Scientist: The target is the UPF0235 protein EA379_00945 from Planctomycetota, and the binder is an antibody Fv.

Target sequence: MTTIIEPQPDGAILLRVKAVPGARRDAIAGPLGDRLKVRVSAPPEGGRANAAICAMVAAALGVRQRDVEVVSGRSAPEKSLRVRGAPADAAARLGV

Starting design: VH: QVQLQESGPGLVKPSQTLSLTCTVSGDFETPLLWNWIRQPPGKGLEYIGYINFRGSTNYNPSLKSRVTISRDTSKNQFSLKLSSVTAADTAVYYCASLIQGYWGQGTLVTVSS VL: DVVMTQTPLSLPVTLGQPASISCKSSQSLLSRGGKTHLNWFQQRPGQSPKRLISLVSDRASGVPDRFSGSGSGTDFTLKISRVEAEDVGVYYCWQDLPASKTFGQGTKLEIK

The two are predicted to dock like this:
Amino acid sequence: MTTIIEPQPDGAILLRVKAVPGARRDAIAGPLGDRLKVRVSAPPEGGRANAAICAMVAAALGVRQRDVEVVSGRSAPEKSLRVRGAPADAAARLGV
Amino acid sequence: QVQLQESGPGLVKPSQTLSLTCTVSGDFETPLLWNWIRQPPGKGLEYIGYINFRGSTNYNPSLKSRVTISRDTSKNQFSLKLSSVTAADTAVYYCASLIQGYWGQGTLVTVSS
Amino acid sequence: DVVMTQTPLSLPVTLGQPASISCKSSQSLLSRGGKTHLNWFQQRPGQSPKRLISLVSDRASGVPDRFSGSGSGTDFTLKISRVEAEDVGVYYCWQDLPASKTFGQGTKLEIK
């Protein structure tokens, strides 16, 4: 049973990610255990990586970047994102 | 930046299978829903279906029995097959990433004897 | 199956005047996250379609602010506050609910 995408009572989703450093370019890479693997060129501990991850997820889901926010793990490679307005086919768009 | 280009035969005989390929260049690793859309001459747009980067598909229910969308991971390509075509399937066919707004230029496929 | 109905299908407009296009859906387009994934596309003569508006009202990058979208539930509107010659083309609404994704019939905008 996967917990990568977890529905929230208010209609948002919680998206569990694992940021993997050292990539030449940012990309969403698919499931890694109970998290969505995301490759980042910036250090996973920094705000630049957080912004890049939110932008990638927003683009994939067709929502605005401000609708995606890091709610835990801002300084860690294991992060949780809160996504407002995600479509019902969010899993298909993220490849999970 | 992602660029999309359709290719395939411009003429297909009735009852045969229409087969088109979309070549994706640029950032292929971006997780997109890759879509096929068609437009009969002088008419409106009709959604056909999508494939995602892990191979899952979703098809327009009215075409589902005749449509297969597939991908070739080694060539940065995804393809449309539409079986048992008739003149009603004559259209310009587009591949697109609708969420991100990237469209190919379209290719006309004529179904005629 | 979600039916998207546009009115009018043909819209002749005097240059510099406003234009308004209606799109109605046969069922609500509201997603679980409280967003309505209703889009507007523009297809200029001889060109591929381009997205103008997402999420009912959000203009895509590079789209002039004379284009605006509004609506909720099943009723949506695209407005052009002052039509310019470059706005000639066909306008489509599009919905992307998971079970089906459908375009409206299109509205052909012309300068009269």

Where does the antibody sit?

Colleague: On a surface formed mainly by target residues 25 to 31, 59 to 67 and 84 to 95, which mixes small nonpolar residues with charged ones. I call antibody residues heavy or light, numbered sequentially along each chain. Every structure, gain, loss and tie here is computed rather than measured.

Scientist: What does heavy R54L with light K35R do in the first round?

Colleague: Predicted affinity decreases. Heavy Arg54 lies against target Pro31 and hydrogen-bonds to the Gly95 backbone, which a leucine side chain cannot do. Light Lys35 pairs with target Asp67 but sits near the positive Arg64, and arginine keeps that charge. The variant has no reliable placement, so the cause is uncertain.

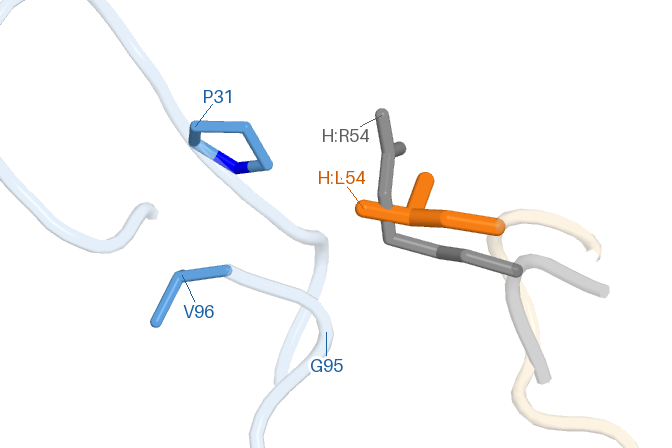
Heavy R54L is shown with the old side chain gray, the new one orange, and target Pro31, Gly95 and Val96 blue. Throughout, dashed lines are the polar contacts of just the one model drawn; the text goes by what most predictions agree on, which may be fewer bonds.

Scientist: And heavy Y50L with light D58A?

Colleague: That variant is less likely to bind, by the model. Heavy Tyr50 only grazes target Ala92, whereas light Asp58 forms a salt bridge with target Arg64. Removing that charge is a plausible cost, though the new contacts cannot be trusted.

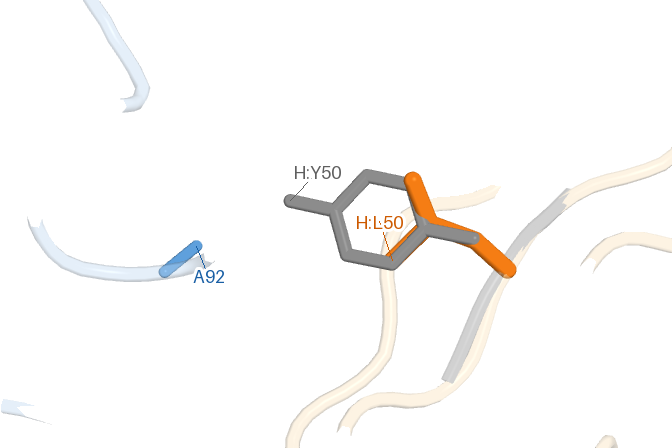
Heavy Y50L is laid onto the earlier pose beside target Ala92.

Scientist: How about light G33I/K101N?

Colleague: The predicted effect is negative. Isoleucine adds bulk where light Gly33 skims target Gly11 and Gly85, and asparagine gives up light Lys101's salt bridge to target Asp89. Either could matter, but the model settles on no clear arrangement.

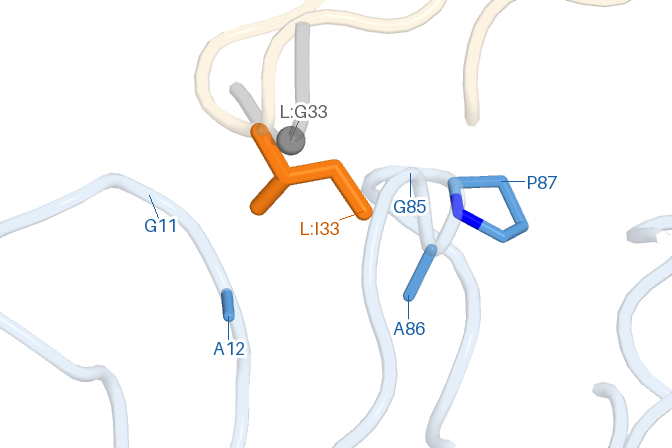
Light G33I is overlaid on the earlier pose near target Gly11 and Gly85.

Scientist: What comes of heavy P31L/N52F?

Colleague: It is predicted to be tolerated, without gain, so the start remains the working design. The antibody sits differently: heavy residue 31 leaves target Ile28 and brushes Pro7, while heavy residue 52 trades a hydrogen bond to the target's Ala92 backbone for packing against Pro87 and Ala88.

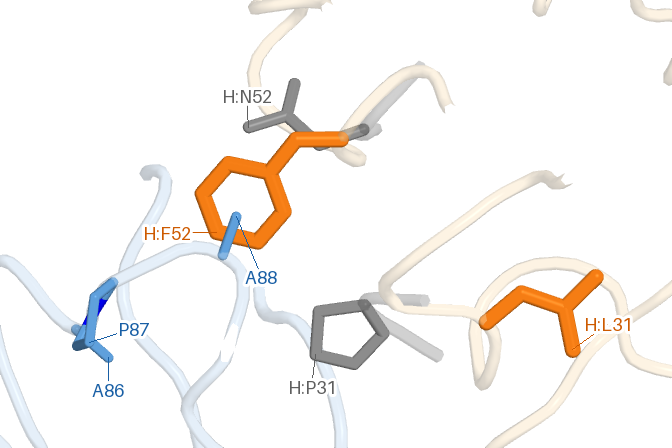
Heavy P31L/N52F appears near target Ala86, Pro87 and Ala88, with the old binder laid onto the new pose.

Scientist: And light K35N alone?

Colleague: Predicted affinity increases greatly, and this becomes the working design. The lysine's salt bridge to target Asp67 comes with a like charge next to Arg64. Neutral asparagine hydrogen-bonds to both, and to the target's Gly85 backbone. An amide can both donate and accept, so it probably suits this mixed-charge patch while relieving repulsion. Light Leu55 also gains contact with target Val63 and Arg64.

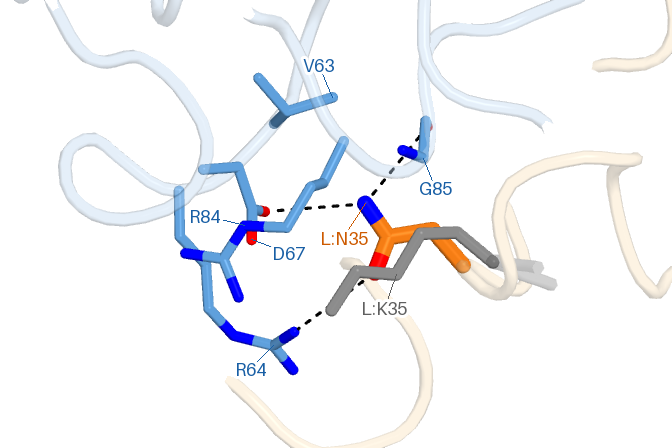
Light K35N is shown with target Arg64, Asp67 and Gly85.

Scientist: From there, what does light L55Y/D96E do?

Colleague: The modelled interaction gets much weaker. Light Tyr55 keeps contact with target Val63 but engages Gly62 instead of Arg64, and light Asn35 loses its bond to that arginine. Light Glu96 retains the salt bridge to target Arg93. Disruption around target Arg64 looks likely, although neither change is isolated.

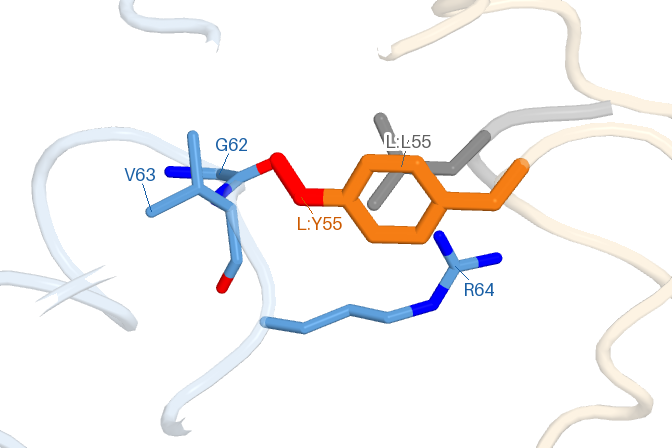
Light L55Y is drawn beside target Gly62, Val63 and Arg64.

Scientist: What about heavy D27N with light G33A?

Colleague: Predicted affinity hardly moves, and neither is kept. Heavy residue 27 loosens its contact with target Arg25. Light Ala33 rests against target Gly85, but light Asn35 and His37 lose hydrogen bonds. The contacts do not fully explain the tie.

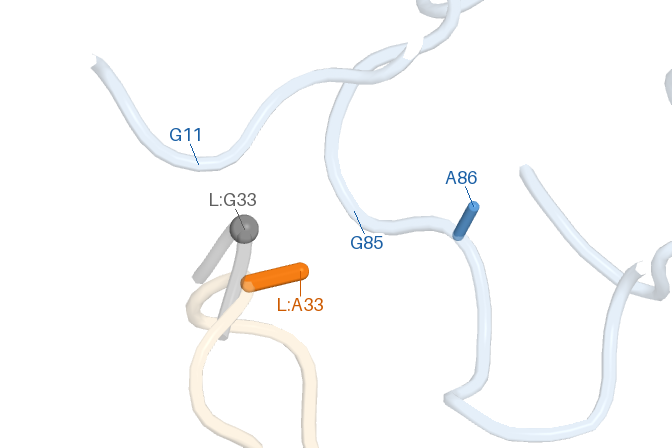
Light G33A appears with target Gly11, Gly85 and Ala86.

Scientist: And a round with just heavy R54H?

Colleague: It is predicted to be damaging. Histidine keeps the arginine's contacts with target Pro31 and Gly95, and even restores a hydrogen bond to the Gly95 backbone that the working design lacks. The contacts leave this loss unexplained.

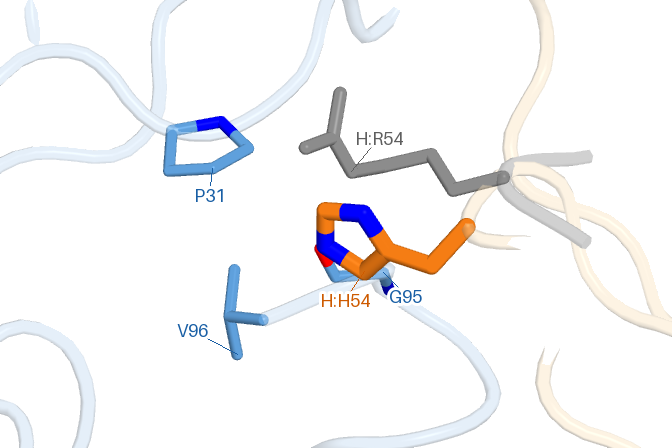
Heavy R54H is shown beside target Pro31, Gly95 and Val96.

Scientist: How does heavy L33F/I99V fare?

Colleague: Predicted affinity decreases sharply. Both original side chains lie against target Arg93. Heavy Phe33 also reaches target Ala92, while heavy Val99 moves to target Ala59 and Ala60. The antibody shifts, separating heavy Phe53 from target Leu94 and heavy Arg54 from target Pro31. The fit around target Arg93 seems sensitive to shape, even among hydrophobic residues.

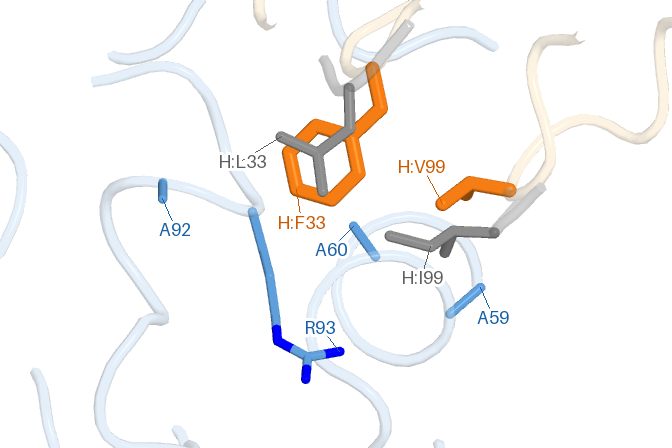
Heavy L33F/I99V appears with target Ala59, Ala60, Ala92 and Arg93, the old binder laid onto the new pose.

Scientist: What about heavy L32P with light H37F?

Colleague: The modelled interaction gets stronger, and both join the working design. Heavy Pro32 keeps the leucine's contacts with target Ala60 and Arg93. Light Phe37 gives up histidine's hydrogen bond to the target's Gly85 backbone but covers Val63 and Ala86 as well as Pro87. Broader nonpolar packing may help, as may a loop stiffened by proline.

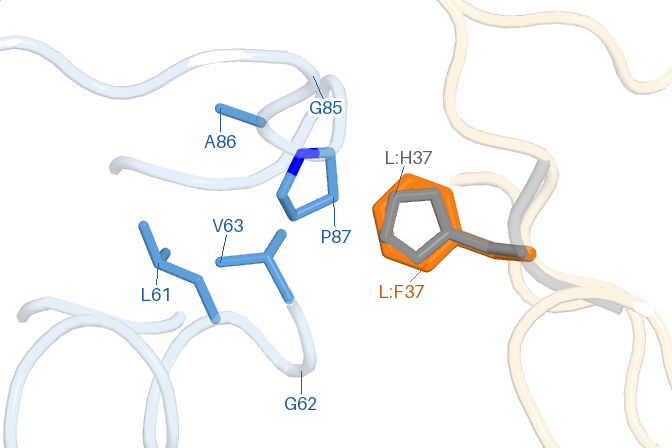
Light H37F is drawn with target Val63, Gly85, Ala86 and Pro87.

Scientist: And heavy D27R with light P98T?

Colleague: The predicted effect is positive, so both are carried forward. Their own contacts do not explain it: heavy residue 27 swaps a salt bridge with target Arg25 for a like charge, and light residue 98 largely withdraws from target Ala88 and Asp89. The benefit may be indirect, since new hydrogen bonds link light Ser31 to the target's Gly85 backbone, and the light Asp96 backbone to target Arg93, though heavy Gln100 loses its bond to target Ala59.

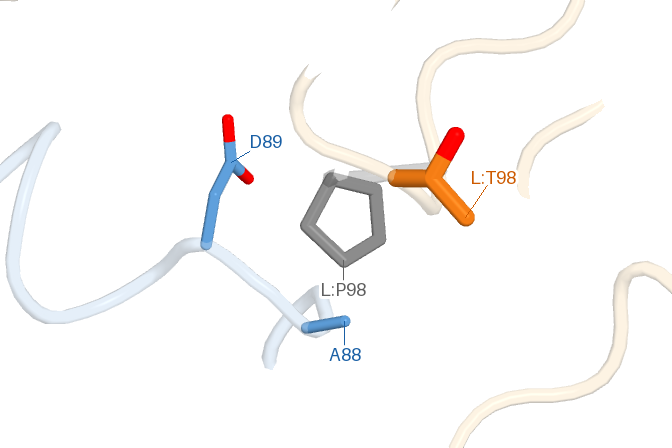
Light P98T is shown near target Ala88 and Asp89.

Scientist: What happens with light R32T/K101E?

Colleague: Binding is less likely, by the model. Light residue 32 touches target Gly11 either way, but light Glu101 replaces a salt bridge to target Asp89 with neighbouring negative charges. That reversal is the likelier cause.

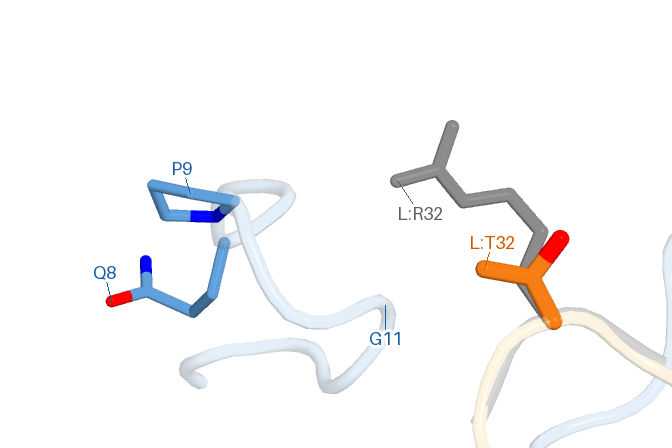
Light R32T appears beside target Gln8, Pro9 and Gly11.

Scientist: And heavy R27D with light S31Y?

Colleague: The modelled interaction gets weaker. Heavy Asp27 regains its salt bridge to target Arg25, but light Tyr31 lies against target Pro87 and Ala88 without serine's bond to Gly85. The backbone bond between light Leu97 and target Ala88 also goes. Those bonds may matter more than the charge pair.

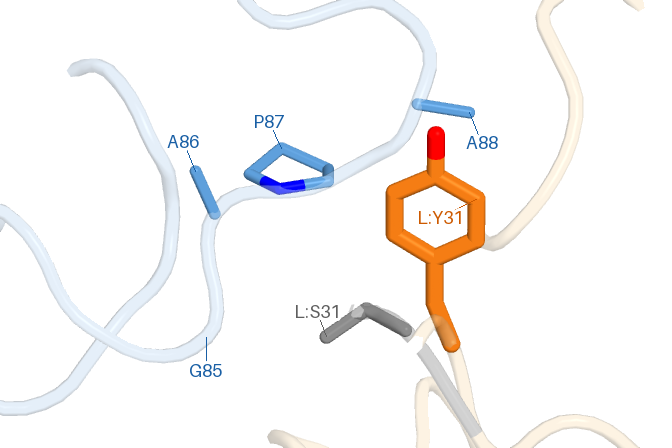
Light S31Y is drawn with target Gly85 through Ala88.

Scientist: How does light R32H/F37M do?

Colleague: Predicted affinity decreases. Light His32 stays against target Gly11 and adds a backbone bond to Gly85. Light Met37, however, retains only target Pro87 from the patch that phenylalanine covers, suggesting that a broad ring fits better than a flexible chain.

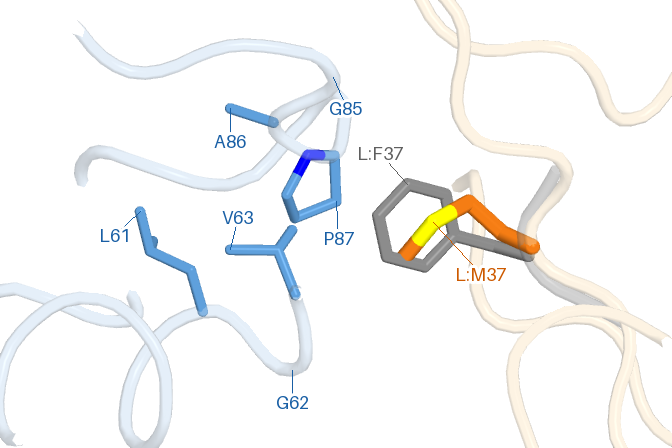
Light F37M is shown with target Val63, Gly85, Ala86 and Pro87.

Scientist: What about heavy L33R with light G33R?

Colleague: The pair is predicted to be severely damaging. Heavy Arg33 gains a salt bridge to target Asp89 but puts positive charge against Arg93, where leucine is neutral. Light Arg33 reaches target Ile13, Gly85 and Ala86, while light Ser31 loses its hydrogen bond and light Arg32 its packing. Repulsion and crowding could both contribute.

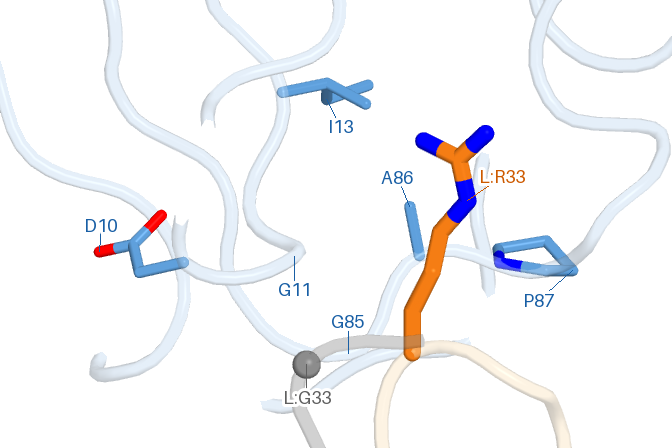
Light G33R appears among target Gly11, Ile13, Gly85 and Ala86.

Scientist: And heavy F53K with light R32S?

Colleague: The predicted effect is neutral, and the working design stays. Light Ser32 still touches target Gly11. Heavy Lys53 loses most of phenylalanine's packing against target Ile28, Ala29, Leu94 and Gly95, but heavy Glu29 gains a backbone bond to target Ile28 and contact with Met56, perhaps compensating.

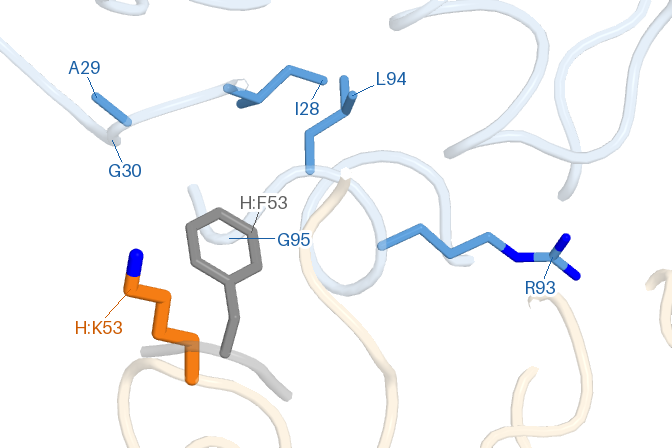
Heavy F53K is drawn near target Ile28, Ala29, Leu94 and Gly95.

Scientist: What does heavy W34Y do?

Colleague: It is predicted to be tolerated, with no advantage, and is not kept. Neither ring makes lasting contact with the target, which fits that result.

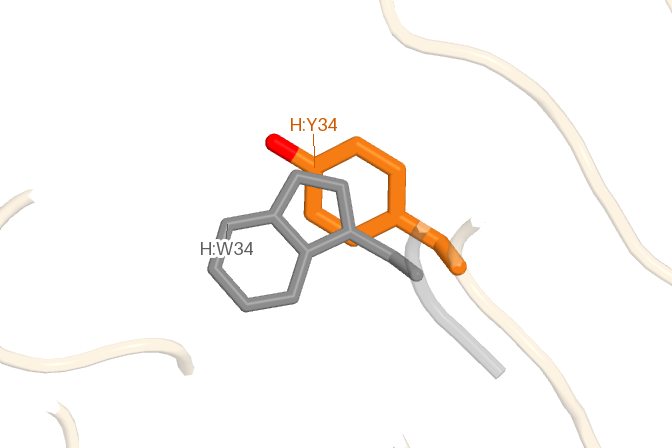
Heavy W34Y is shown with no target residue close enough to draw.

Scientist: And heavy E29F with light F37H?

Colleague: Predicted affinity stays about level, so neither is adopted. Heavy residue 29 merely brushes the target before and after. Light His37 recovers its bond to the target's Gly85 backbone at the expense of packing. This cautions against crediting phenylalanine alone for the earlier gain.

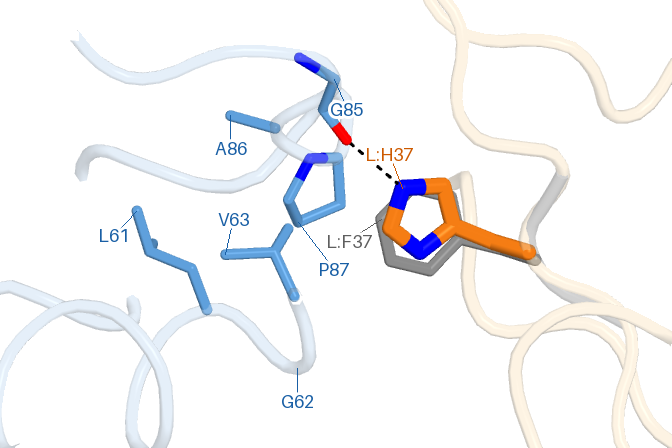
Light F37H appears with target Val63, Gly85, Ala86 and Pro87.

Scientist: Which design comes out best overall?

Colleague: The one carrying heavy D27R/L32P and light K35N/H37F/P98T. By the model, it is far more likely to bind than the start, and its interface is confidently predicted.

Final design: VH: QVQLQESGPGLVKPSQTLSLTCTVSGRFETPPLWNWIRQPPGKGLEYIGYINFRGSTNYNPSLKSRVTISRDTSKNQFSLKLSSVTAADTAVYYCASLIQGYWGQGTLVTVSS VL: DVVMTQTPLSLPVTLGQPASISCKSSQSLLSRGGNTFLNWFQQRPGQSPKRLISLVSDRASGVPDRFSGSGSGTDFTLKISRVEAEDVGVYYCWQDLTASKTFGQGTKLEIK

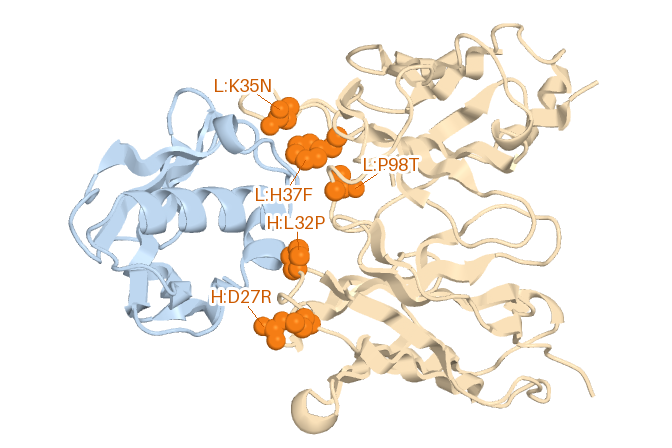
The whole final complex shows the target in pale blue, the binder in pale orange, and side chains that differ from the start as orange spheres.

Scientist: So what does this target want from a binder?

Colleague: Most clearly, the predictions favor neutral asparagine over lysine at light 35, linking target Arg64, Asp67 and the Gly85 backbone. From paired changes, and so less certainly, they favor light Leu55 and Asp58 beside target Arg64, small residues at light 31 and 33, and phenylalanine or histidine at light 37 against target Pro87.

Around target Arg93, they favor nonpolar packing from heavy Pro32, Leu33 and Ile99 and a salt bridge from light Asp96, with light Lys101 pairing to target Asp89. Arginine is preferred at heavy 54, while heavy 34 and 53 appear more forgiving. Heavy Arg27 and light Thr98 are favored together, for unclear reasons.

The predictions argue against bulk that disturbs the bonds to target Gly85, an acid at light 101, and reshaping or charging the nonpolar residues around target Arg93. An added salt bridge is no guarantee of higher predicted affinity, particularly when a like charge sits next to it.